A minibinder for a Heliomicrobium undosum peptidoglycan DD-metalloendopeptidase family protein

Target sequence: MIKGTTGEPVTHWGSPGYVTKVDATVGLVAIYCSDINETIFYRHMNSIQSGIQQGSYVSHGQQIGTEGSKGNSSGTHLHCGVEWASKTSDASGSDSDFTSQNIYYAMQYFGY

Starting minibinder: SAKSILVNEFGAEPISAEEAKKALRHEEEILEELDEYDFNAFRLEKDGKSLIILIIYDKENGSATMRFFLIR

The binder's first helix and its three-stranded sheet lie against the target. Binder Phe10, Ile53, Met66 and Phe68 cover a largely hydrophobic surface that includes target Trp13, Phe98, Ile103, Met107, Phe110 and Tyr112, while binder Lys3 and Tyr57 make polar contacts with target Asp95. All structures and binding effects here are computed predictions, not measurements.

Each variant is compared with the reference, the best design so far. Mutated residues are the binder's, and the partners they contact are the target's.

1. Problem: Glu28 has no steady contact, and Leu70 grazes Tyr112. What does Glu28→Asp/Leu70→Ile do? Solution: Predicted binding is unchanged. Ile70 packs on Phe110, but binder Lys3 loses its salt bridge to Asp95, so the effects may cancel.

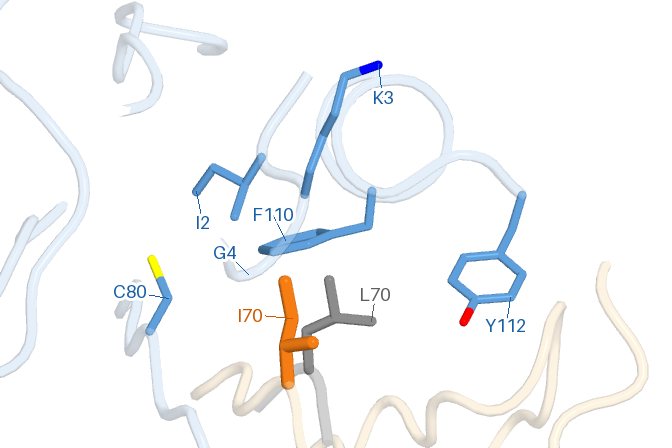
Leu70→Ile near target Phe110 and Tyr112, with the old side chain gray, the new one orange and target residues blue. Throughout, dashed lines are the polar contacts of just the one model drawn; some don't hold up in repeat predictions, and the text doesn't count them.

2. Problem: Lys3 pairs with Asp95, Glu29 brushes Arg43 and His44, Ile53 rests on Met107, and Phe68 contacts Trp13, Ala106 and Phe110. How does Lys3→Arg/Glu29→Asp/Ile53→Leu/Phe68→Tyr fare? Solution: It performs about like the reference in silico. Arg3 keeps the salt bridge, Asp29 forms one with Arg43, and Tyr68 adds Cys80 and Met107, while Leu53 loosens. These conservative swaps appear tolerated.

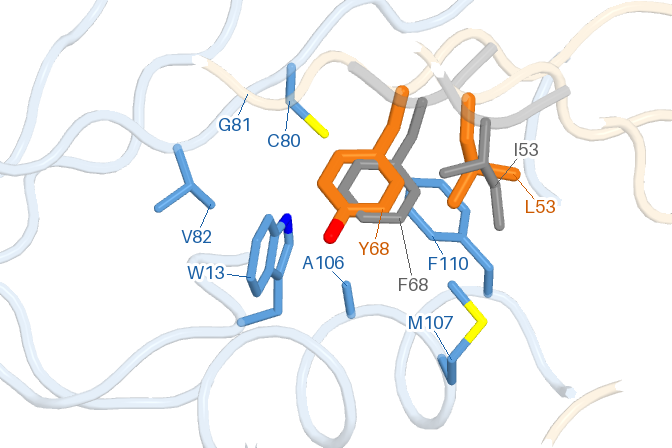
Phe68→Tyr and Ile53→Leu near target Trp13, Met107 and Phe110.

3. Problem: Lys3 meets Asp95, His26 lacks a steady partner, Ile53 touches Met107, and Met66 lies on Phe98 and Ile103. What follows from Lys3→Arg/His26→Gln/Ile53→Tyr/Met66→Phe? Solution: A predicted loss. Gln26 reaches Ser74, but Tyr53 leaves Met107 and Phe66 leaves Ile103. Rigid rings may fit here less well than aliphatic chains.

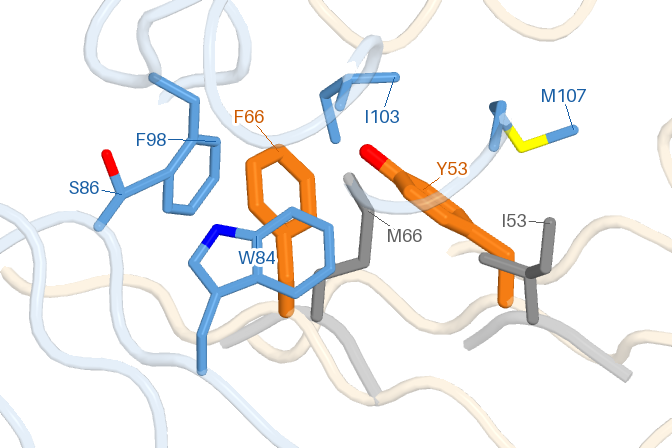
Met66→Phe and Ile53→Tyr near target Phe98, Ile103 and Met107.

4. Problem: Glu27 skims Ser74 and His79, Leu44 packs on Tyr112, and Ile55 on Phe98. What about Glu27→Asp/Leu44→Met/Ile55→Leu? Solution: Predicted binding holds level. Asp27 hydrogen-bonds to His44, Met44 adds Met107, and Leu55 keeps Phe98. Polar contacts around Asp95 are traded for others.

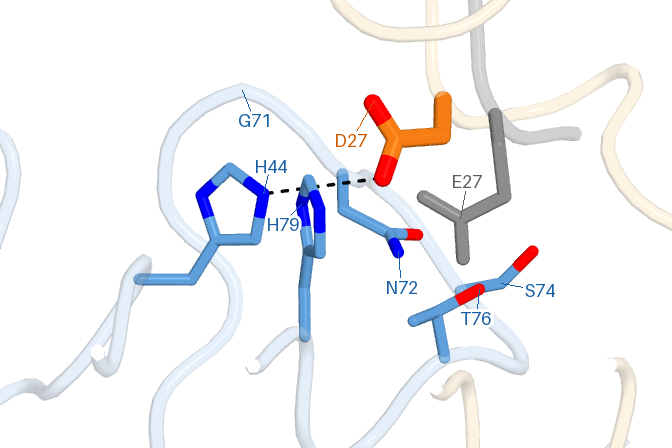
Glu27→Asp near target His44, Ser74 and His79.

5. Problem: Phe10 covers Tyr104, Met107 and Tyr112, Glu28 is free, and Phe68 sits against Trp13, Ala106 and Phe110. How does Phe10→Met/Glu28→Phe/Phe68→Val compare? Solution: It is expected to be a far weaker binder, with no reliable placement on the target. Removing both rings probably strips away hydrophobic packing, and valine may be too short for position 68.

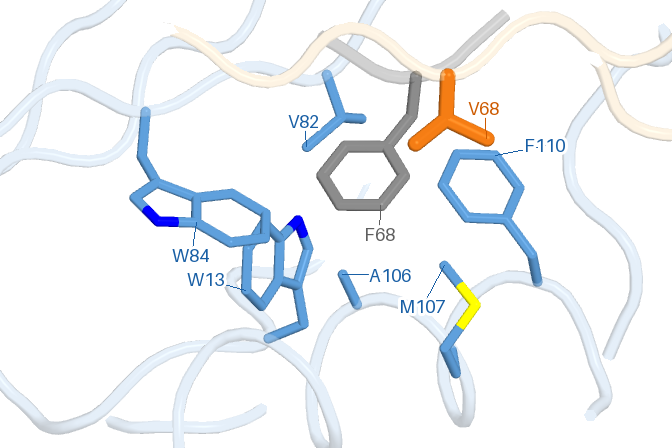
Phe68→Val near target Trp13, Ala106 and Phe110.

6. Problem: Lys3 pairs with Asp95, while Arg67 has no lasting contact. What does Lys3→Phe/Arg67→Gly bring? Solution: No clear predicted change. Phe3 bonds to Asp95 through its backbone, and Gly67 pairs with the Cys80 backbone. Neither positive charge seems essential.

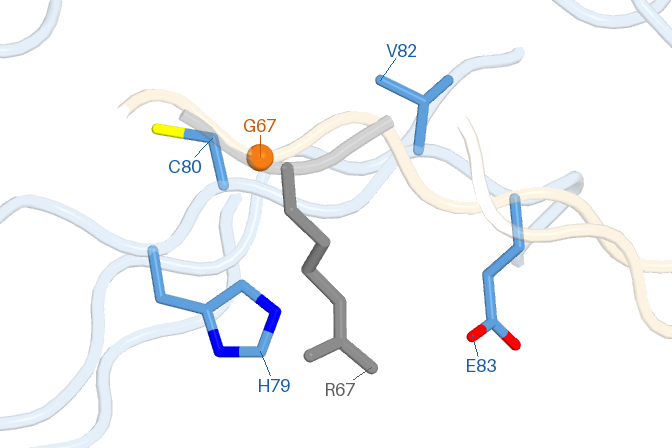
Arg67→Gly near target His79, Cys80 and Glu83.

7. Problem: Leu44 packs on Tyr112 and Asp47 is free. Glu27 grazes Ser74 and His79, and Gly62 grazes Ala91 and Gly93. What results from Glu27→Tyr/Leu44→Glu/Asp47→Phe/Gly62→Trp? Solution: A large predicted loss, leaving the binding position uncertain. Glu44 may put charge against a hydrophobic patch and Trp62 may crowd the target's loop, but neither is tested alone.

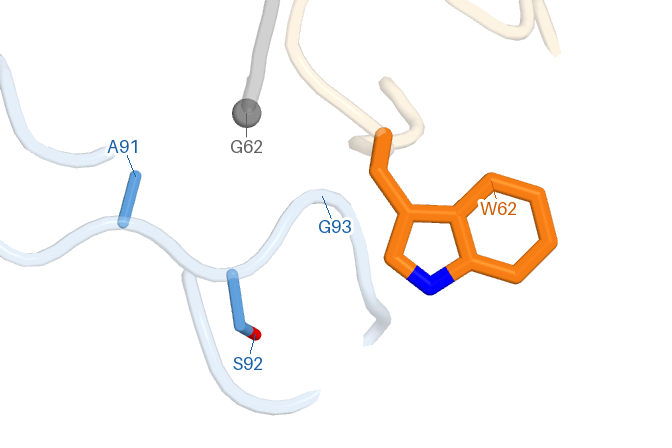
Gly62→Trp, overlaid on the reference pose, near target Ala91, Ser92 and Gly93.

8. Problem: Phe10 and Met66 lie on the hydrophobic surface, Glu27 skims His79, and Lys46 packs on Tyr112 and bonds to the Gly111 backbone. How does Phe10→Val/Glu27→His/Lys46→Phe/Met66→Trp do? Solution: It underperforms badly in silico, and no trustworthy complex emerges. Plausibly Val10 covers too little, Trp66 is too bulky, and Phe46 forfeits a hydrogen bond.

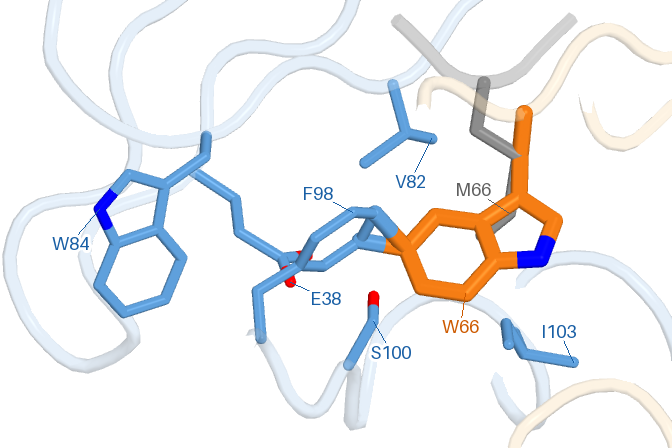
Met66→Trp near target Trp84, Phe98 and Ile103.

9. Problem: Ile53 touches Met107, Tyr57 packs on Ser94 and hydrogen-bonds to Asp95, and Ala64 nestles against Gly93 and Phe98. What is the effect of Ile53→Leu/Tyr57→Asn/Ala64→Gln? Solution: Predicted binding is reduced. Asn57 has no steady partner, Gln64 keeps only Phe98, and binder Lys3 releases Asp95. Since variant 2 tolerates Leu53, the shortened 57 or enlarged 64 is the likelier cause.

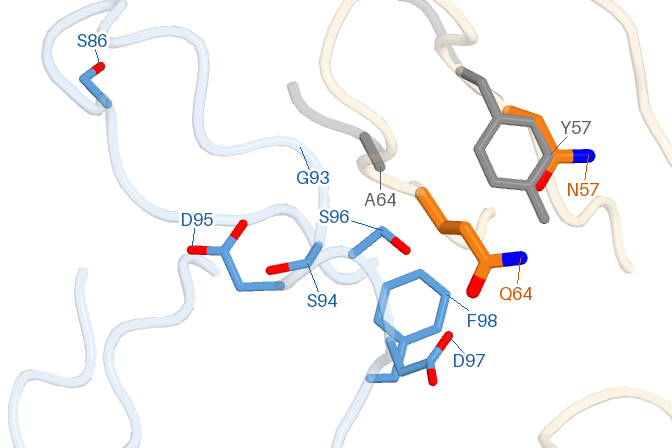
Ala64→Gln and Tyr57→Asn near target Gly93, Asp95 and Phe98.

10. Problem: Leu51 packs on Phe110 and Tyr112, and Arg67 is unengaged between Met66 and Phe68, which both lie on hydrophobic residues. What happens with Leu51→Ile/Met66→Trp/Arg67→Lys/Phe68→Lys? Solution: This is a much poorer predicted binder, with no dependable pose. Lys68 would likely bury a charge, and Trp66 may again be oversized.

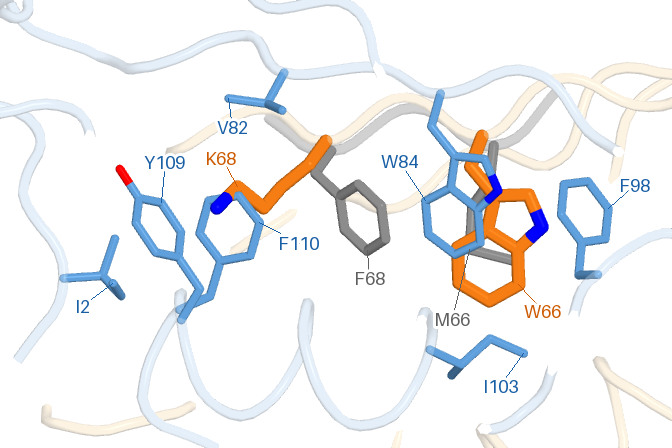
Phe68→Lys and Met66→Trp, overlaid on the reference pose, near target Trp84, Phe98 and Phe110.

11. Problem: Phe10 and Leu44 pack on Tyr112, Ser50 brushes it, and Tyr57 holds Asp95. Where does Phe10→Leu/Leu44→Tyr/Ser50→Ile/Tyr57→Asn land? Solution: It underperforms in silico. Leu10 keeps phenylalanine's partners and Tyr44 adds Met107, but Ile50 has no partner and Asn57 only grazes Gly93. As in variant 9, asparagine seems too short to reach Asp95.

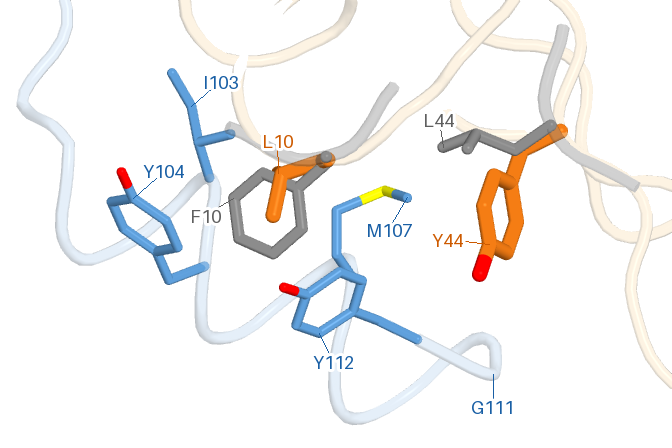
Phe10→Leu and Leu44→Tyr near target Tyr104, Met107 and Tyr112.

12. Problem: Lys3 forms a salt bridge with Asp95, and Arg67 has no steady contact. What does Lys3→Val/Arg67→His do? Solution: Predicted binding is improved, and this variant becomes the reference. Val3 only brushes Asp95, His67 packs on Glu83, and binder Glu27 and Leu70 engage His44 and Phe110. Histidine may help seat the binder's third strand, though the mutations are not separated.

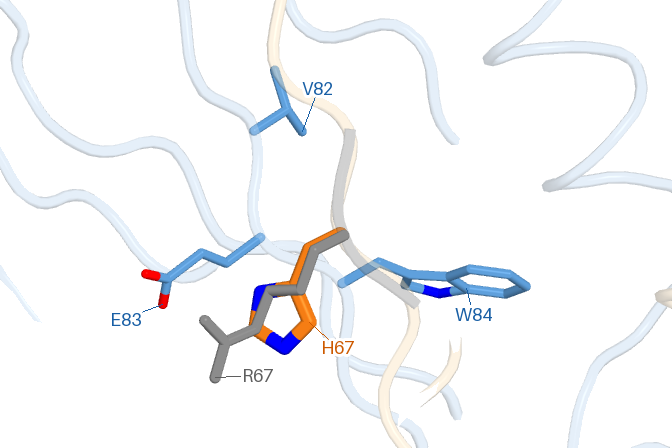
Arg67→His near target Val82, Glu83 and Trp84.

13. Problem: Val3 grazes Asp95, and Phe10 spans Tyr104, Met107 and Tyr112. Ala64 packs on Gly93, Asp97 and Phe98 and bonds to the Ser86 backbone. How does Val3→Ala/Phe10→Val/Ala64→Thr fare? Solution: It is expected to be a weaker binder. Thr64 adds hydrogen bonds to Gly93 and Ser94, but Val10 retains only Met107. Losing both tyrosines probably outweighs the polar additions.

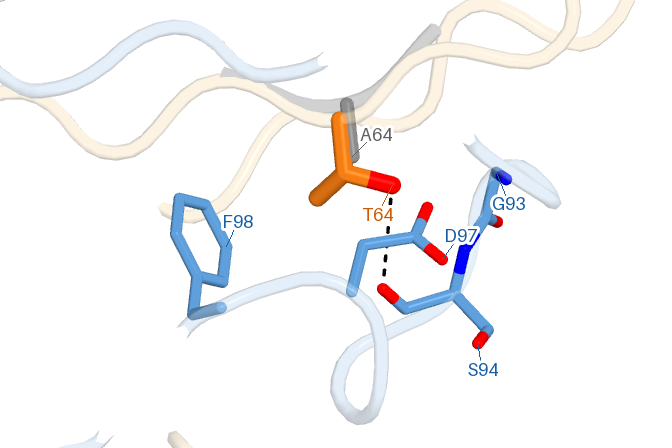
Ala64→Thr near target Gly93, Ser94 and Phe98.

14. Problem: Ala2 touches Phe98, and Lys59 skims Ser92 and Gly93. Phe68 packs on Trp13, Ala106 and Phe110 and bonds to the Val82 backbone. What comes of Ala2→Ile/Lys59→His/Phe68→Met? Solution: A predicted gain, and a new reference. Ile2 extends to Trp84, Asp95 and Ile103, while His59 changes little. Met68 keeps the packing, adds Cys80 and shifts its backbone bond there. Fuller hydrophobic contact is a plausible shared explanation.

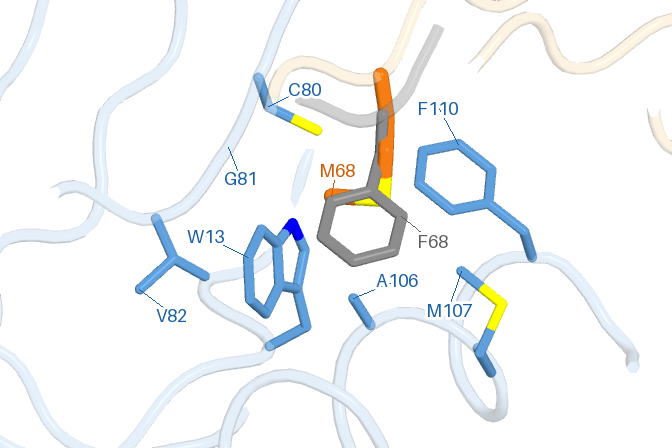
Phe68→Met near target Trp13, Cys80 and Phe110.

15. Problem: Ser1 touches Asp95, His59 skims Ser92 and Gly93, Thr65 rests on Phe41 and Glu83, and Met68 lies between Trp13, Cys80, Ala106 and Phe110. What about Ser1→Met/His59→Lys/Thr65→Val/Met68→Phe? Solution: Predicted binding is sharply reduced. Met1 leaves Asp95, binder Ile2 and Val3 lose their backbone bonds to it, and Ile2 parts from Trp84. The other mutated positions keep their partners, so a loosened helix start may contribute, though contacts hardly explain so large a drop.

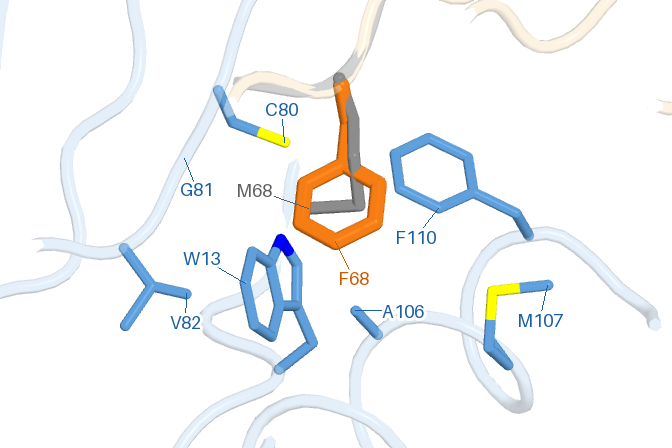
Met68→Phe near target Trp13, Cys80 and Phe110.

16. Problem: Ile5 packs on Ile103 and Tyr104, Glu45 grazes Tyr112, Ser63 brushes Trp84, Ala85, Ser86 and Phe98, and Thr65 rests on Phe41 and Glu83. How does Ile5→Thr/Glu45→Gln/Ser63→Thr/Thr65→Ser compare? Solution: It outperforms the reference in silico and replaces it. Thr63 packs on Ala85 and Ser86, perhaps through its added methyl. Thr5 keeps only Tyr104, Ser65 only Glu83, and Gln45 stays marginal, so contacts explain the result only partly.

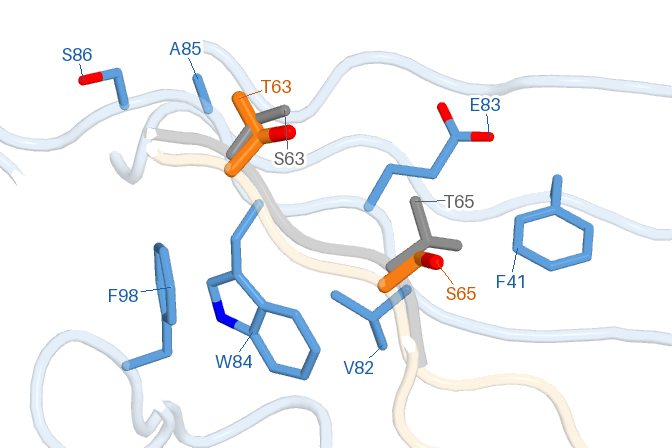
Ser63→Thr and Thr65→Ser near target Glu83, Ala85 and Ser86.

Variant 16 is the overall best, carrying forward the mutations of variants 12 and 14. It is a far better predicted binder than the start, with a confidently modelled interface.

Final sequence: SIVSTLVNEFGAEPISAEEAKKALRHEEEILEELDEYDFNAFRLQKDGKSLIILIIYDHENGTASMHMFLIR

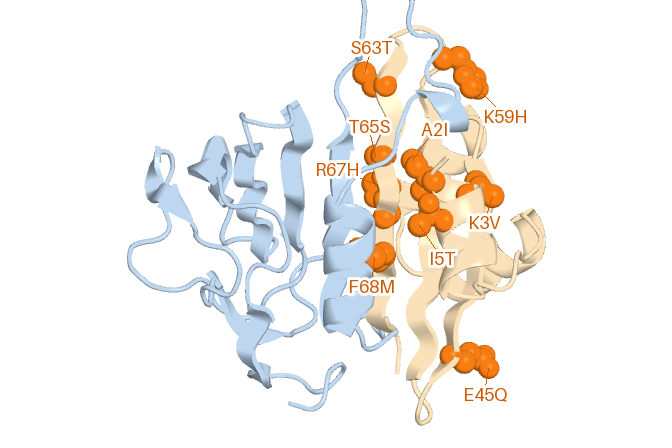
The final complex, with the target pale blue, the binder pale orange and side chains that differ from the start as orange spheres.

The predictions favor a binder that covers the target's hydrophobic face with well-sized side chains: Ile2 on Trp84, Phe98 and Ile103, Phe10 on Tyr104, Met107 and Tyr112, Met66 on Trp84 and Ile103, and Met68 on Trp13, Cys80, Ala106 and Phe110. Aliphatic residues at binder positions 44, 51 and 53 complete that surface.

They also favor hydrogen bonds to target Asp95 from binder Tyr57 and the start of the first helix, with no need for a salt bridge. The binder's third strand pairs with the target backbone from His77 to Trp84, with His67 beside target His79 and small side chains at binder positions 63 to 65.

The changes to avoid, though all are tested only in combination, are shrinking binder Phe10 or Tyr57, rings at 66, valine or lysine at 68, charge at 44 and bulk at 62.